Student: The target is an NLP/P60 protein from Salinispora, possibly a single domain of it: MGGDGGVGRPGGDPPTIPPGFTLPGHTPTPVIVAVRWALAQVGTPYVFGGDCTSPHSGGAARQCDCSSLMQKAYGAAGFQLPRTTRDQVHAGTAVSDATAIRPGDLIFIPGSEGTVARPRHVGMAIGSGLIVQAPETGDVVKTSELSAWTDRIAAIRRIVPQ

The starting nanobody is: QVQLQESGGGLVQAGGSLRLSCAASGRFAYIIIWGWYRQAPGKEREFVATINSYGSTDYADSVKGRFTISRDNAKNTVYLQMNSLKPEDTAVYYCAAAIESTDPDTGGVTFKQYWGQGTQVTVSS

Where do they meet?

Tutor: The nanobody covers a target helix carrying Arg36, Leu39 and Ala40, the loop and strand from Thr16 to Leu23, and a loop at His56. Numbering is sequential along each chain, with no antibody scheme. All structures and binding outcomes in this ranked series of mutants are computed, not measured.

Student: What does methionine in place of Val109, in CDR3, do?

Tutor: Predicted binding is weaker. Val109 forms a backbone hydrogen bond with target Leu23 and rests against target Ile32. The mutant cannot be placed reliably, so its contacts offer no explanation. Valine stays.

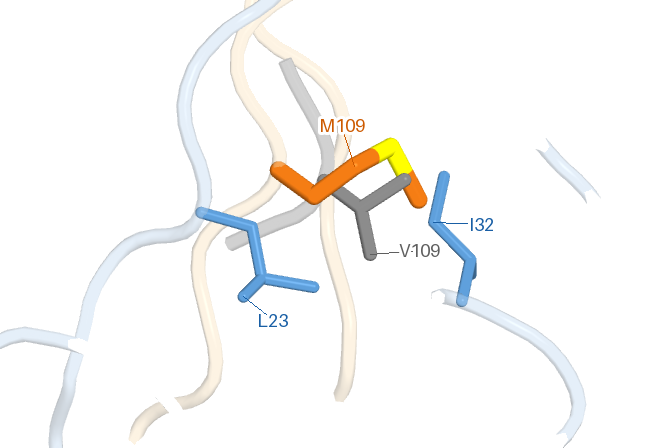
Methionine (orange) in place of Val109 (gray), with target Leu23 and Ile32 (blue). The close-ups each come from a single predicted structure, whose polar contacts are dashed; only those that persist from model to model count as bonds in the text.

Student: And phenylalanine in place of Tyr54, in CDR2?

Tutor: That is predicted to be harmful, so tyrosine stays. It lies against target Ala40 and His56. Phenylalanine lacks only the hydroxyl, which suggests that group matters, but the mutant's position is too uncertain to show why.

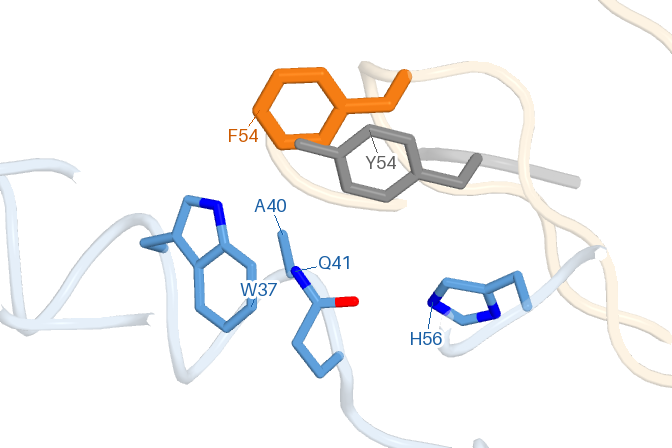
Phenylalanine in place of Tyr54, with target Trp37, Ala40, Gln41 and His56.

Student: What about alanine in place of the nanobody's Ile32, in CDR1?

Tutor: Predicted binding is much weaker. The isoleucine touches target Leu39, and alanine probably leaves a gap against the helix, though no dependable arrangement emerges for this mutant. The start remains the running best.

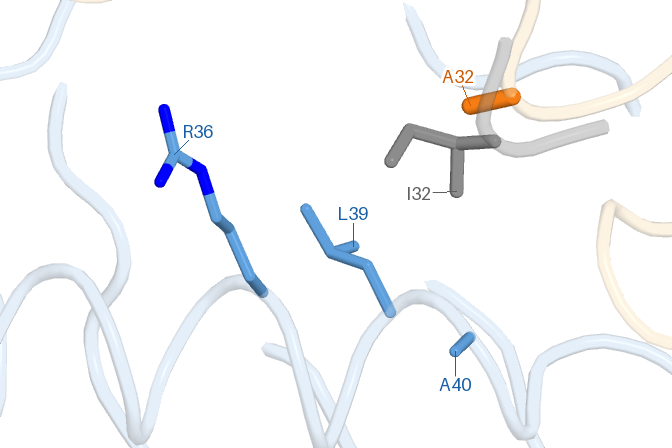
Alanine in place of nanobody Ile32, with target Arg36, Leu39 and Ala40.

Student: Next door, leucine in place of Ile33?

Tutor: It is predicted to be harmless, but offers no gain and is not kept. Both isomers contact target Ile17 and Val42, so this hydrophobic patch seems to accept either shape.

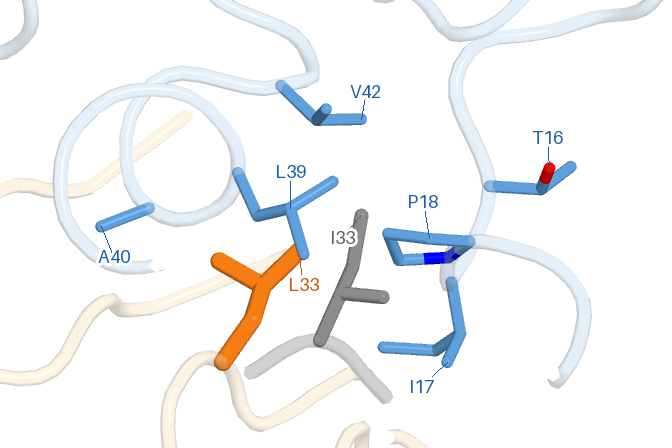
Leucine in place of Ile33, with target residues including Ile17, Pro18 and Val42.

Student: How does leucine in place of Phe111, in CDR3, fare?

Tutor: It is predicted to be very harmful. Phe111 pairs its backbone with target Phe21 and nestles among target Phe21, Leu23, Val35 and Leu39. The mutant's placement is uncertain, but leucine may be too small to bridge strand and helix. The ring stays.

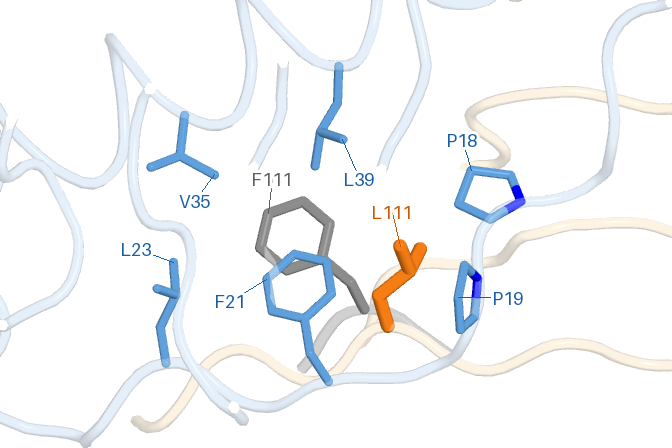
Leucine in place of Phe111, with target residues including Phe21, Leu23, Val35 and Leu39.

Student: What happens with leucine in place of Asp58, in CDR2?

Tutor: Predicted binding is much stronger, and this becomes the running best. Aspartate has no lasting target contact, whereas leucine settles against target Gly43. Glycine leaves the backbone exposed, and a nonpolar side chain probably covers it more easily than a charged one that must shed water. Nanobody Gln113 also gains a hydrogen bond to the backbone of target Pro18.

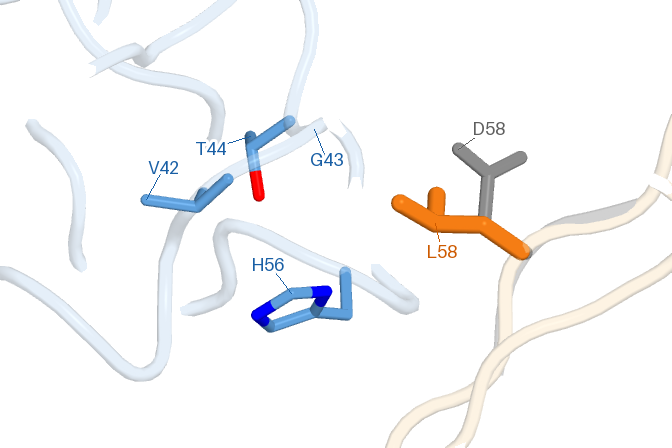
Leucine in place of Asp58, with the old binder laid onto the new pose near target Val42, Gly43, Thr44 and His56.

Student: On that background, leucine in place of Val109?

Tutor: Predicted binding is about the same, and valine stays. Leucine preserves the backbone bond to target Leu23 and the packing against target Leu23 and Ile32, though nanobody Phe111 loses touch with target Val35. The contacts do not explain why leucine is tolerated when methionine, on the earlier background, is not.

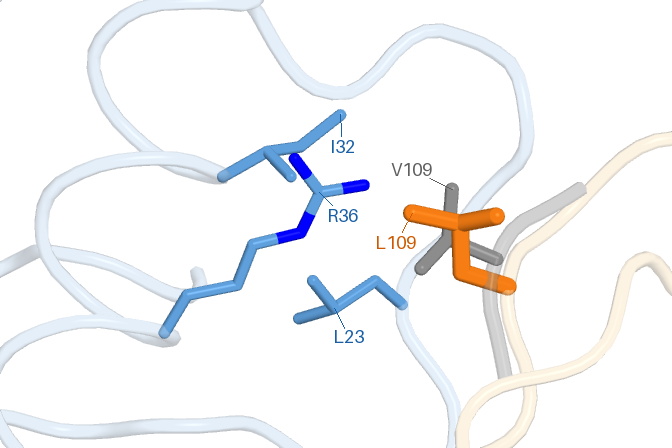
Leucine in place of Val109, with target Leu23, Ile32 and Arg36.

Student: And leucine in place of Ser53, in CDR2?

Tutor: This is predicted to be helpful and joins Leu58 in the running best. Serine only grazes target Ala40, while leucine reaches target Arg36. Arginine has a hydrocarbon stem below its charged tip, which may suit leucine. Nanobody Ala96 also picks up a contact with target Ile17.

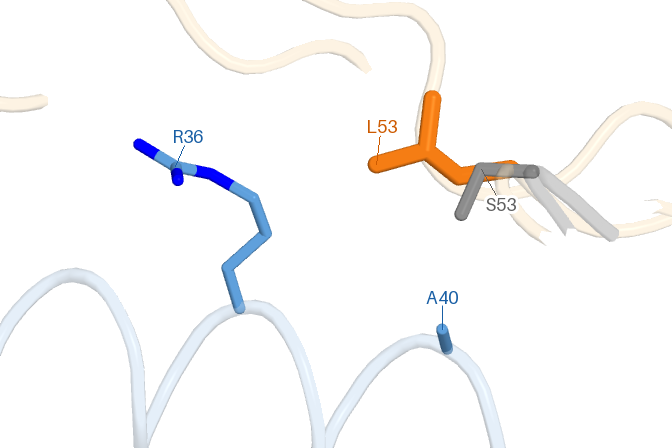
Leucine in place of Ser53, with target Arg36 and Ala40.

Student: What about two nanobody mutations together, glutamate in place of Ile32 and, in CDR3, tyrosine in place of Glu100?

Tutor: Predicted binding is much weaker, and neither is kept. In the running best, the isoleucine contacts target Arg36, Leu39 and Ala40; glutamate merely brushes Arg36 and Ala40. Tyr100 leans on Arg36 but cannot form Glu100's salt bridge to it. Nanobody Tyr30 gains a hydrogen bond to that arginine, while Leu53 loses contact with it and Tyr54 leaves target Trp37. Lost packing and lost charge pairing could both contribute, and this mutant cannot separate them.

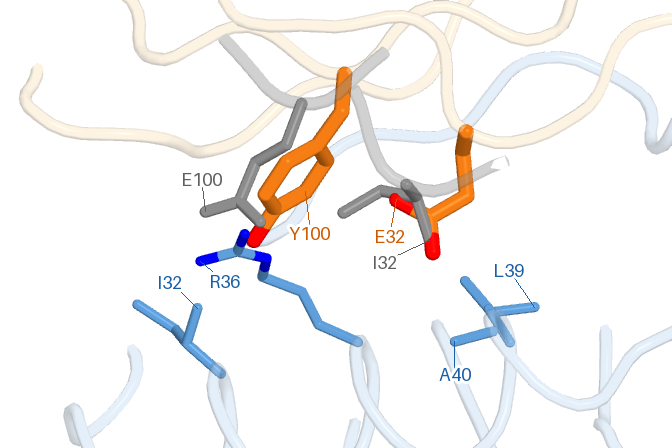
Glutamate in place of nanobody Ile32 and tyrosine in place of Glu100, with target Ile32, Arg36, Leu39 and Ala40.

Student: What does alanine in place of Asn52, in CDR2, do?

Tutor: It is predicted to be harmful. Asparagine hydrogen-bonds to target His56 and the backbone of target Ala40. Alanine still touches Ala40 but loses both bonds. Other contacts shift, including a new bond from nanobody Tyr54's backbone to His56, apparently without compensating. Asparagine stays.

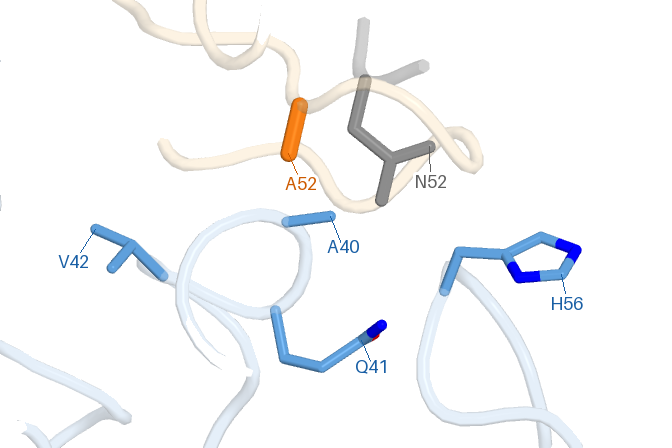
Alanine in place of Asn52, with target Ala40, Gln41, Val42 and His56.

Student: In the same loop, asparagine in place of Thr57?

Tutor: Predicted binding is essentially unchanged, so threonine stays. Either residue only skims target His56 and Ser57, which suggests a peripheral position. Some contacts with target Thr16 and Ile17 disappear elsewhere, at no evident cost.

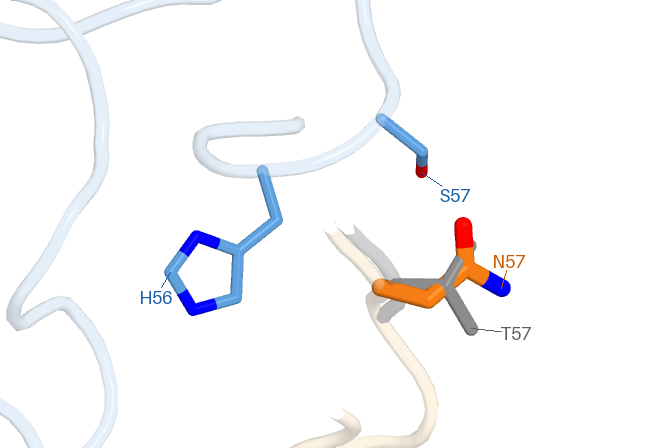
Asparagine in place of Thr57, with target His56 and Ser57.

Student: And methionine in place of Trp34, in CDR1?

Tutor: That is predicted to be harmless, and the running best stands. Neither side chain steadily touches the target, which probably explains the indifference. Nanobody Tyr37 adds a hydrogen bond to the backbone of target Ile17, with no clear benefit.

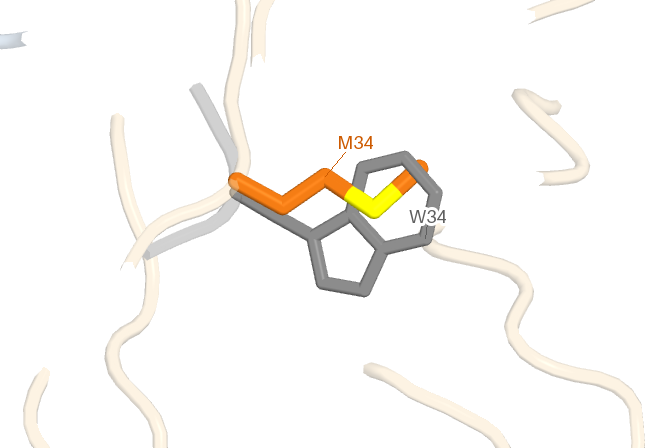
Methionine in place of Trp34, with no target residue near enough to draw.

Student: How about leucine in place of Asn52, with phenylalanine in place of Thr110 in CDR3?

Tutor: The pair is predicted to be very harmful and is dropped. Leu52 touches target His56 but loses the hydrogen bonds to it and to target Ala40. Phe110 likewise trades a hydrogen bond with target Thr22 for packing. Framework Tyr37 and Phe47 shift from target Thr16 to Pro15 and Pro14, respectively. The alanine mutant makes the loss of Asn52 a plausible cause, but Phe110's share is unknown.

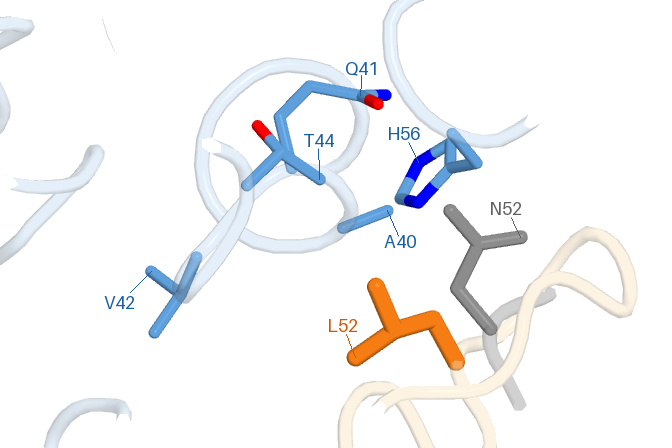
Leucine in place of Asn52, with target residues including Ala40, Val42 and His56.

Student: What of aspartate in place of Leu53?

Tutor: Predicted binding is much weaker, so leucine stays. One might expect a salt bridge with target Arg36, but aspartate gives up leucine's packing there and finds no steady partner. Since leucine also outranks serine, this position seems to favor nonpolar reach over a short polar group, even one of complementary charge.

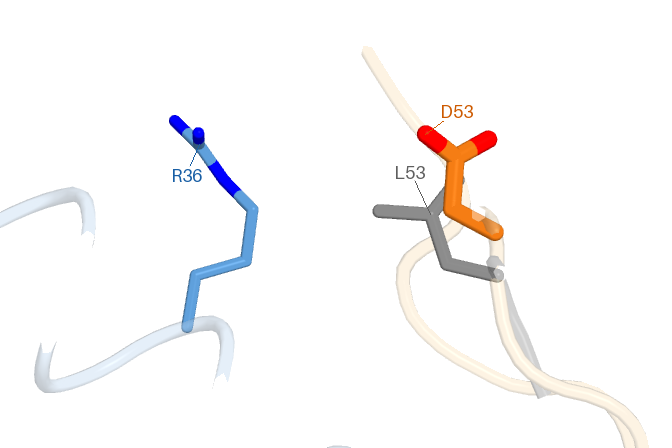
Aspartate in place of Leu53, with target Arg36.

Student: And phenylalanine in place of Ala98, with isoleucine in place of Thr110, both in CDR3?

Tutor: Predicted binding is stronger, and both enter the running best. Ala98 touches only target Pro18, whereas phenylalanine also reaches target Ile17 and Leu39, and nanobody Ile32 gives up its Leu39 contact. Ile110 rests against target Thr22 instead of hydrogen-bonding to it. The ring may fill spare hydrophobic space, but neither mutation appears alone, so the credit belongs to the pair.

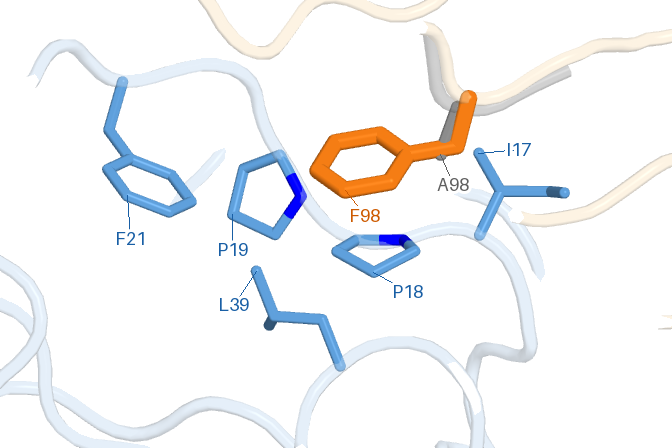
Phenylalanine in place of Ala98, with target Ile17, Pro18, Pro19, Phe21 and Leu39.

Student: Which design ranks highest overall?

Tutor: The one carrying Leu53, Leu58, Phe98 and Ile110: QVQLQESGGGLVQAGGSLRLSCAASGRFAYIIIWGWYRQAPGKEREFVATINLYGSTLYADSVKGRFTISRDNAKNTVYLQMNSLKPEDTAVYYCAAFIESTDPDTGGVIFKQYWGQGTQVTVSS

Its predicted binding is much stronger than the start's, and its interface is modelled with confidence.

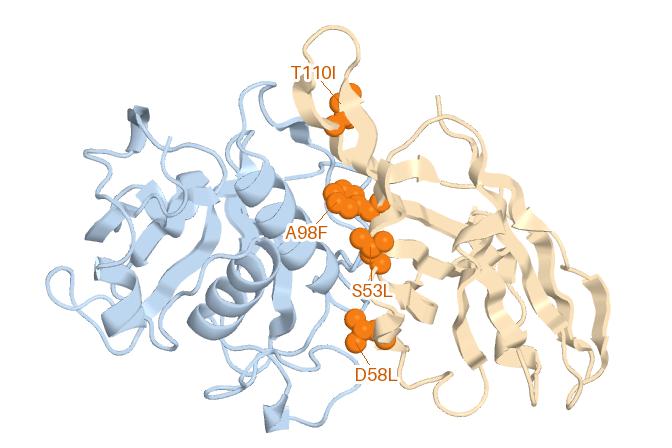
The final complex, with the target pale blue, the nanobody pale orange and the side chains that differ from the start as orange spheres.

Student: So what does this target want from a binder?

Tutor: The predictions favor hydrophobic cover over the target's helix and neighboring strand: an aromatic ring at nanobody position 111, isoleucine at 32, and Phe98 together with Ile110. They also favor leucine at 58 over target Gly43, leucine at 53 against target Arg36, and tyrosine at 54.

Among polar contacts, they favor keeping nanobody Asn52 bonded to target Ala40 and His56. The best design also retains Glu100's salt bridge to target Arg36 and CDR3's backbone pairing with the strand, though neither is tested in isolation. The mutations at nanobody positions 33, 34 and 57 make little difference, and 109 accepts valine or leucine.

The predictions argue against shrinking nanobody residues 32 or 111, putting aspartate at 53 or 58 or methionine at 109, and removing Tyr54's hydroxyl or Asn52's amide.